# Reading a minibinder's interface with a plant PH domain

A lone cysteine, the only one in the target, sits in a loop just ahead of a strand, in a region that also takes in a long helix and the loop beyond it. The target is a PH domain-containing protein from vascular plants (Tracheophyta), and the binder is a 65-residue minibinder.

Target sequence: MENIWRALSGQDPNPEDYTGIEFWSNPERSGWLTKQGDYIKTWRRRWFILKQGKLFWFKDSHNITPGSTPRGVIPVGTCLTVRGAEDLLNKPFAFELSTGEYTMYFVADTEKEKEEWINSIGRAIVQHSRSVTESEVVDYDNK

Starting binder: GYTIIANVKKDGSIEFPDDEHAEKAKKLSDEELKKLIEDRLNKLSGKSIKLGESFSSDTWVNVNV

Predicted complex (target, then binder):
Amino acid sequence: MENIWRALSGQDPNPEDYTGIEFWSNPERSGWLTKQGDYIKTWRRRWFILKQGKLFWFKDSHNITPGSTPRGVIPVGTCLTVRGAEDLLNKPFAFELSTGEYTMYFVADTEKEKEEWINSIGRAIVQHSRSVTESEVVDYDNK
Amino acid sequence: GYTIIANVKKDGSIEFPDDEHAEKAKKLSDEELKKLIEDRLNKLSGKSIKLGESFSSDTWVNVNV
Repeated sequence: MENIWRALSGQDPNPEDYTGIEFWSNPERSGWLTKQGDYIKTWRRRWFILKQGKLFWFKDSHNITPGSTPRGVIPVGTCLTVRGAEDLLNKPFAFELSTGEYTMYFVADTEKEKEEWINSIGRAIVQHSRSVTESEVVDYDNK
Repeated sequence: GYTIIANVKKDGSIEFPDDEHAEKAKKLSDEELKKLIEDRLNKLSGKSIKLGESFSSDTWVNVNV
């Protein structure tokens, strides 16, 4: 049972999507957030990890080991915006992360955590969007 | 094309993460840059916004030129 089964159960990502990333050690940021589900739009508490341009989340545990299977993974370098969503969702400490195709919604536990997540993800977008752009050598004639 | 990433502060002002992004932004008029940012933000969330207004949080946005 493969992709259809995963999609119906809310997806376990393909391990190839995070090959070589040790999400269990030295993350750039980790913590609990409440995330709206991608197809069943219920709010679920997930453990989140930001590392090496990927945002991971896990079901039911912050005790993450090399054997842990993420519930989801997003390459943040493909995201176009991260911003507050309190007015949109009428929820304190809400924020959103958008790609060209979809938007994900989160609720932090405090204002400080919301701001720190937004800025940590924003810095990761900067770092990992530039990596893609630099491979094109757009401004190489300046060297 | 190229991309510009901006940080729209709570007070609606625009900052750039580094000199490279700031220099890319100088190639556009202020009006062109504001329109690109507003169009991206309004399209992705569906909520109309105007730069220069207050926000509850900083916003990071990637725009294509």

Every structure and binding effect described here comes from computation, with nothing measured. Each trial edits the incumbent, meaning the best design so far, and is compared with it. All edits are to the binder.

## 1. T59→Y

T59 lies in the binder's third strand. The starting design cannot be placed reliably on the target, so this threonine has no known partners. Variant T59→Y, scored against the target, shows a predicted loss in affinity. Its placement is uncertain too, leaving no contacts to explain the result. The starting design remains the incumbent.

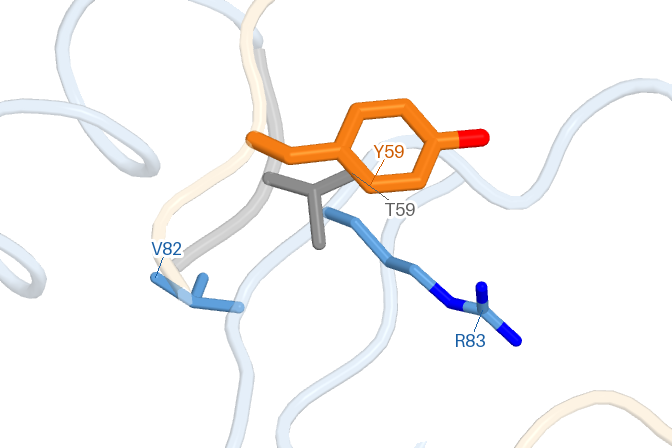
T59→Y near target V82 and R83, with the old side chain gray, the new one orange and target residues blue. Dashes in these pictures mark polar contacts in a single prediction; the text goes by what most predictions agree on, which may be fewer bonds.

## 2. E53→G

E53 is a loop residue, likewise without assignable contacts. The E53→G change seems to help predicted binding greatly, and it is carried forward. The binder now has a credible position on the target, although G53 makes no consistent contact itself. The benefit is probably indirect: glycine allows backbone angles that other residues disfavor, and the edit also removes a negative charge.

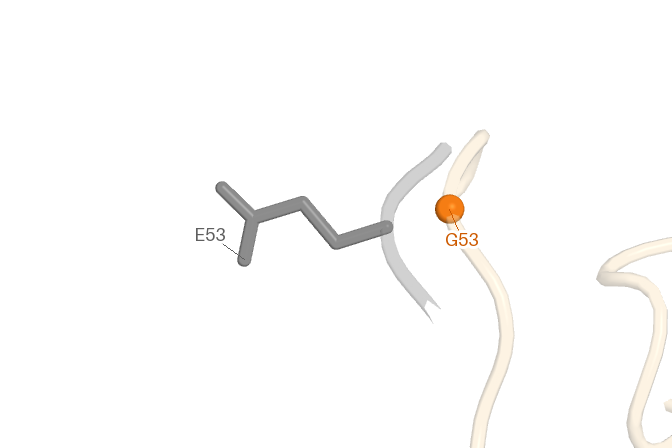
E53→G, with no target residue near enough to draw.

## 3. P17→R

P17, in a loop, rests against V126 on the target's helix. Under P17→R, the interface is predicted to become much weaker, and the incumbent stays. The variant no longer docks in a dependable way. Proline both stiffens a loop and offers a compact nonpolar surface to the valine, and a flexible, charged arginine plausibly fails at both jobs.

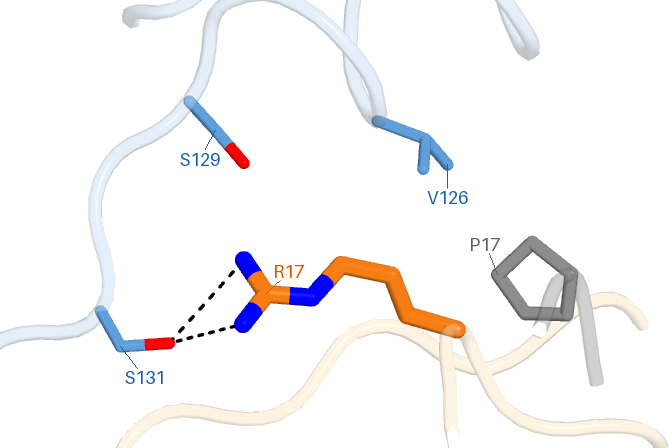
P17→R beside target V126, S129 and S131.

## 4. N7→M

N7, in the first strand, just grazes target N119. Variant N7→M gives essentially no change in computed affinity and is not kept. Methionine finds no lasting partner, and binder W60 loses its packing against target I118. Position 7 appears peripheral, so extra nonpolar surface there has little to cover.

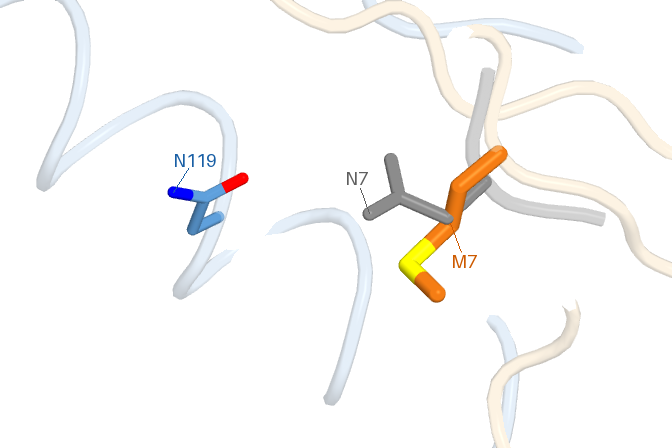
N7→M near target N119.

## 5. N62→K

N62, in the third strand, packs against target L80 and pairs with it through a backbone hydrogen bond. The N62→K change seems to help in the model, and the variant becomes the incumbent. Lysine keeps those interactions and adds hydrogen bonds to target S129 and to the backbone of G77 and C79, the lone cysteine. Its length probably matters: the hydrocarbon stem can lie along the leucine while the amino group reaches oxygens that asparagine cannot.

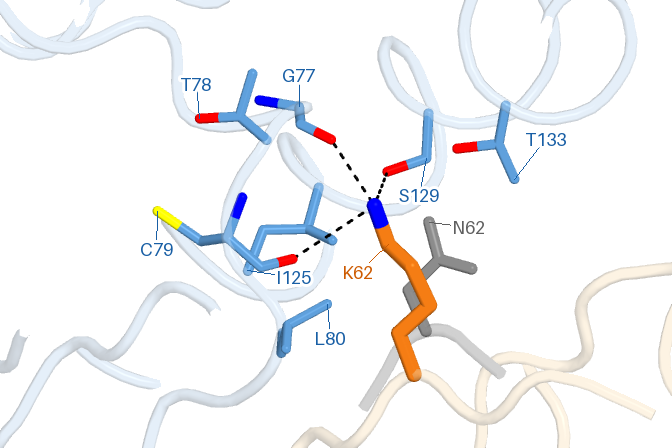
N62→K among target G77, T78, C79, L80, I125, S129 and T133.

## 6. K24→A + D58→S

K24, in the first helix, has no regular target partner. D58, in a loop, hydrogen-bonds to target N119 and, through backbone, to E115, but it also holds its negative charge close to that glutamate. Under K24→A + D58→S, the interface is expected to become stronger, and both edits are carried forward.

A24 packs against target V132. S58 retains the backbone bond to E115 and adds a further hydrogen bond to it, while the bond to N119 and binder K10's salt bridge with E115 disappear. Replacing a repelling carboxylate with a hydroxyl is a sensible explanation, but so is the new nonpolar contact, and this trial cannot separate them.

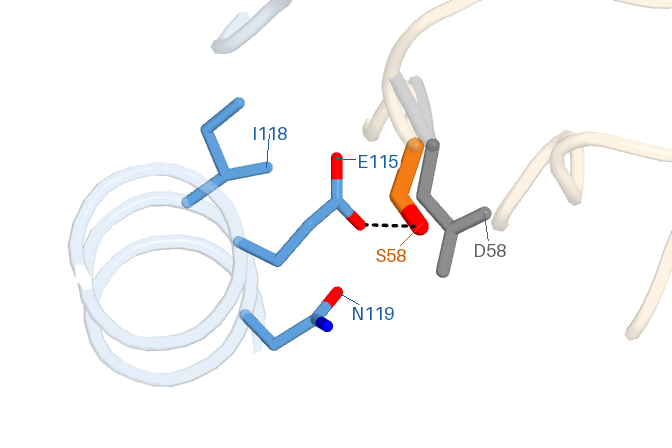
D58→S beside target E115, I118 and N119.

## 7. K47→Y

K47, a loop residue, leans on target L88. Variant K47→Y leaves predicted affinity about where it was, so lysine stays. Tyrosine still touches L88, adds packing against target R83 and hydrogen-bonds to the backbone of G84. The contacts do not explain the flat result, a reminder that touching more of the target need not improve a design.

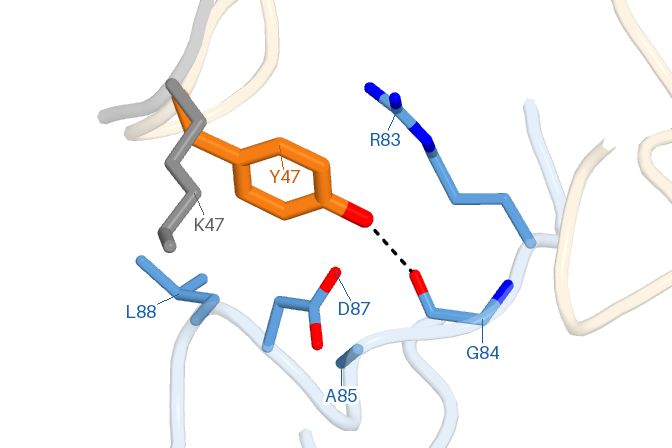
K47→Y near target R83, G84, A85, D87 and L88.

## 8. S57→H

S57, in the loop before the third strand, hydrogen-bonds to target K114. The S57→H change seems to hurt badly in the prediction and is dropped. Histidine instead packs against target G84 and bonds to its backbone. Binder E20 gains contact with target V132, but neighboring S56 loses its hydrogen bond to target E86. The ring probably needs more room than this loop can spare while keeping its polar contacts.

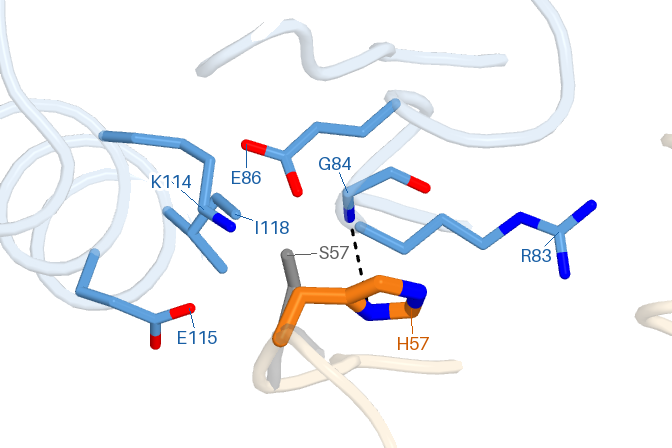
S57→H among target R83, G84, E86, K114, E115 and I118.

## 9. Y2→M + I5→R

Both residues belong to the first strand. Y2 only brushes target V132 and T133, whereas I5 packs against I125 and V126. Under Y2→M + I5→R, the modelled interface becomes far weaker, and neither edit is kept.

M2 packs against V132. R5 touches V126 and S129, bonds to the backbone of R130 and forms a salt bridge with target E136, but it gives up I125. Binder L41 also loses its backbone bond to target R83. Exposed polar contacts may be poor payment for lost hydrophobic packing, though the methionine could share the blame.

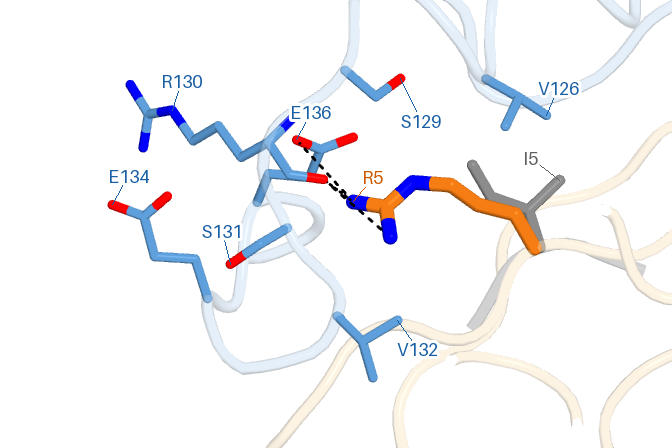
I5→R near target V126, S129, R130, S131, V132, E134 and E136.

## 10. L41→H + L44→M

These leucines sit on the second helix, facing the target strand. L41 packs against T81 and R83, with a backbone hydrogen bond to R83, and L44 covers L80 and T81. Variant L41→H + L44→M suffers a large predicted loss in affinity, so the incumbent stands.

H41 retains only the packing on R83. M44 keeps the leucine's partners, and binder R40 picks up T81. The visible losses are at position 41, but a more flexible methionine may also fit less snugly, so the cause remains unassigned.

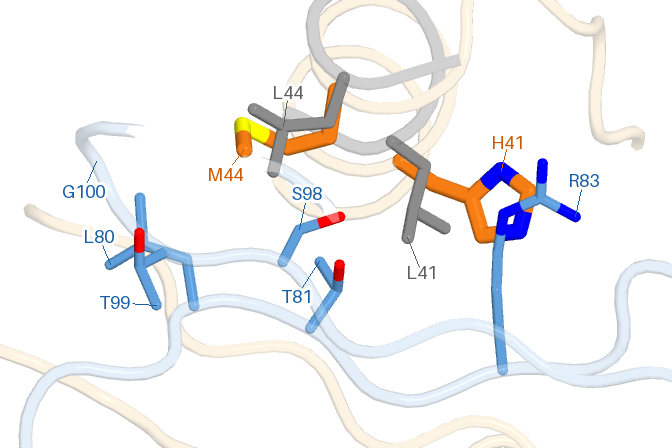
L41→H + L44→M against target L80, T81, R83, S98, T99 and G100.

## 11. T3→E + K62→E

T3, in the first strand, pairs backbone to backbone with target V132. K62 pairs with and packs on L80, and bonds to G77, C79 and S129. The T3→E + K62→E change seems to hurt predicted binding severely and is discarded. No reliable docking survives. Glutamate cannot donate hydrogen bonds to backbone oxygens as lysine does, which makes position 62 a reasonable suspect, although neither edit is tested alone.

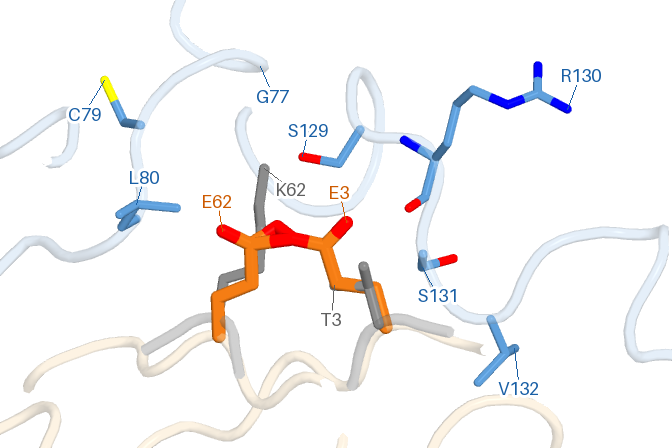
T3→E + K62→E laid onto the earlier design's pose, with target G77, C79, L80, S129, R130, S131 and V132.

## 12. A24→V

A24 packs against target V132 from the first helix. Under A24→V, the interface is predicted to become neither stronger nor weaker, and alanine is retained. Despite its extra bulk, valine makes only glancing contact with V132. That particular contact therefore seems to count for little.

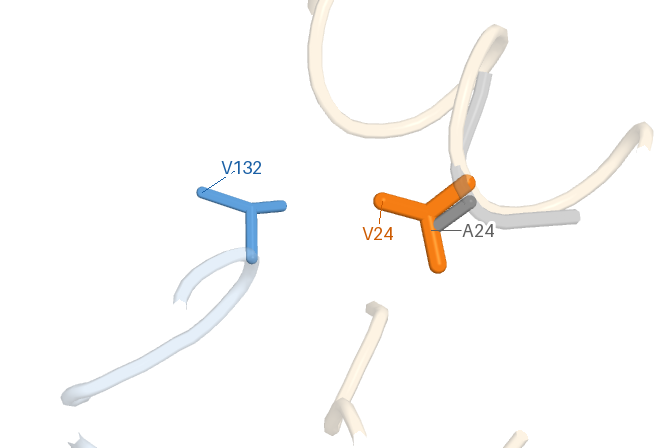
A24→V beside target V132.

## 13. S57→N

The incumbent's S57 supplies a hydrogen bond to target K114. Variant S57→N shows a steep loss in computed affinity and is set aside. Asparagine packs against target E115 and makes a backbone bond to it, while the bond to K114 vanishes. Binder S56 loses its bonds to both E86 and K114. Histidine also disturbed S56, so polarity alone appears insufficient here, and serine's small size probably keeps the loop seated.

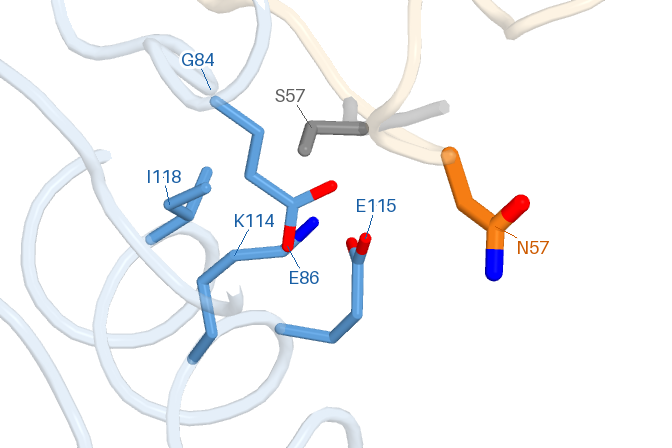
S57→N among target G84, E86, K114, E115 and I118.

## 14. T3→S

T3 meets target V132 through a hydrogen bond between backbones. The T3→S change seems to do next to nothing to predicted binding, and threonine stays. Serine preserves the bond, as one would expect of an interaction that needs no side-chain methyl. Binder I5 gains packing on target S131 and K47 gains a salt bridge with target D87, without net benefit.

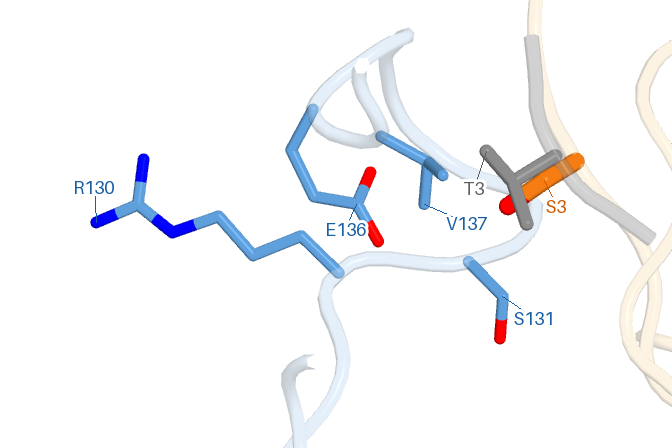
T3→S near target R130, S131, E136 and V137.

## 15. L41→Y + L44→F

L41 covers target T81 and R83 and has a backbone bond to R83, while L44 covers L80 and T81. Under L41→Y + L44→F, the interface is expected to become weaker, so the leucines remain.

Y41 packs against and hydrogen-bonds to R83, without the backbone bond, and F44 lies on L80 and G100. Neither touches T81. Binder K47 also trades its packing on L88 for a salt bridge with D87. Together, the rings seem too bulky to sit over the strand as the leucines do.

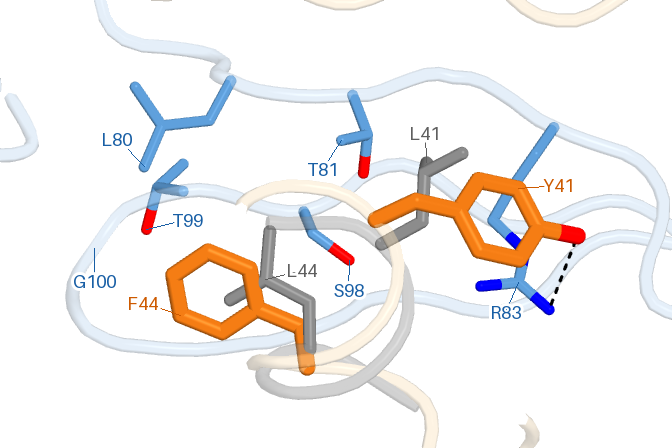
L41→Y + L44→F against target L80, T81, R83, S98, T99 and G100.

## 16. S58→Y

S58 engages target E115 through both a backbone bond and a further hydrogen bond. Variant S58→Y brings a large predicted drop in affinity and is not adopted. Tyrosine keeps only the backbone bond and packs against target N119. Binder K10 regains its salt bridge with E115, but L41 leaves T81, K47 leaves L88, and S56 loses its bond to E86. Such scattered losses suggest that the ring pushes the binder out of position.

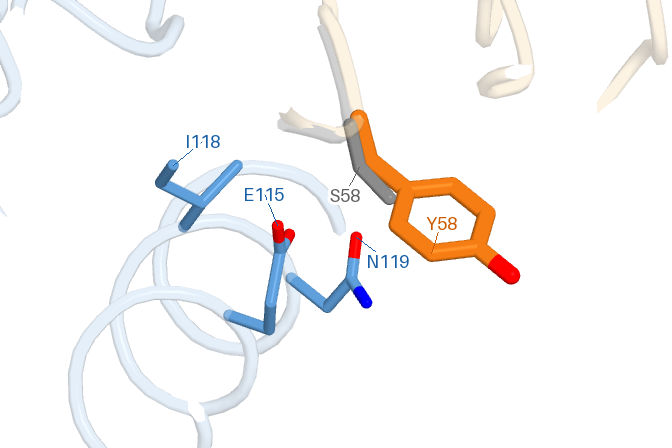
S58→Y beside target E115, I118 and N119.

## 17. L41→E

L41 lies across target T81 and R83, with its backbone bond to the arginine. The L41→E change seems to hurt in the model, and leucine is kept.

Glutamate preserves the backbone bond and packing with R83, adds a salt bridge to it, and hydrogen-bonds to T81 instead of packing there. Elsewhere, binder K43 pairs with target D141, W60 gains a backbone bond to T81 and K62 packs on C79, while R40 leaves L80. The new polar contacts may not repay the cost of stripping water from a carboxylate. Histidine, tyrosine and glutamate at position 41 all forfeit packing on T81, which suggests that nonpolar cover there matters.

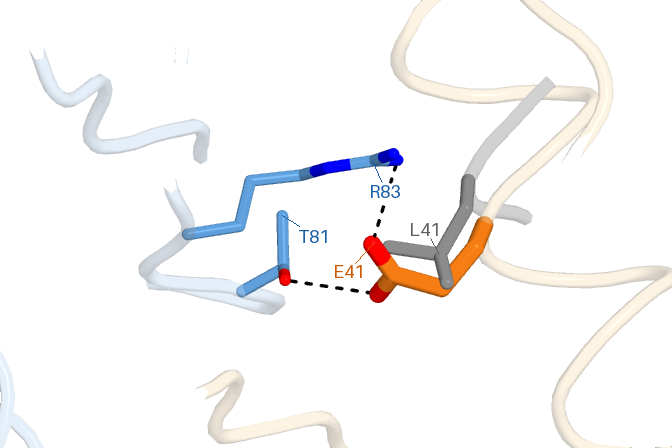
L41→E beside target T81 and R83.

## What the target asks of a binder

The best design overall carries K24→A + E53→G + D58→S + N62→K. It is predicted to bind far better than the start, with a confidently modelled interface.

Final binder: GYTIIANVKKDGSIEFPDDEHAEAAKKLSDEELKKLIEDRLNKLSGKSIKLGGSFSSSTWVKVNV

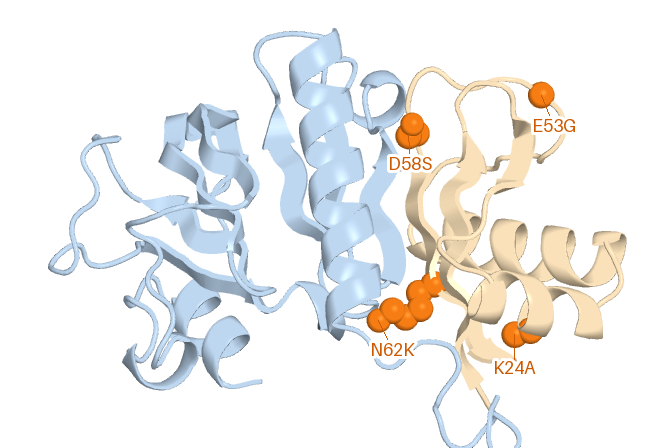
The whole final complex, with the target pale blue, the binder pale orange and side chains that differ from the start as orange spheres.

The predictions favor a binder strand laid along target L80 to R83, with W60 and K62 pairing to the backbone of V82 and L80. T59 and V61 pack on R83 and T81. W60, never edited, spreads its ring across V82, I118, N119, G122, R123 and V126. Position 62 favors a long hydrogen-bond donor that reaches G77, C79 and S129.

Around this strand, the predictions favor aliphatic packing: leucines at binder positions 41 and 44 over L80, T81 and R83, and I5 and P17 against the helix end at I125 and V126. The loop from S56 to S58 appears to need small hydroxyl side chains for target E86, K114 and E115, with binder K10 pairing with E111 nearby. Glycine is favored at position 53, despite having no steady contact. Positions 3, 7, 24 and 47 tolerate serine, methionine, valine and tyrosine, respectively.

The models argue against larger residues at 57 or 58, rings or charges in place of the packing residues, and glutamates at 3 and 62 together. Like charge beside E115 also looks best avoided. On this surface, preserving a close fit is predicted to matter more than adding salt bridges.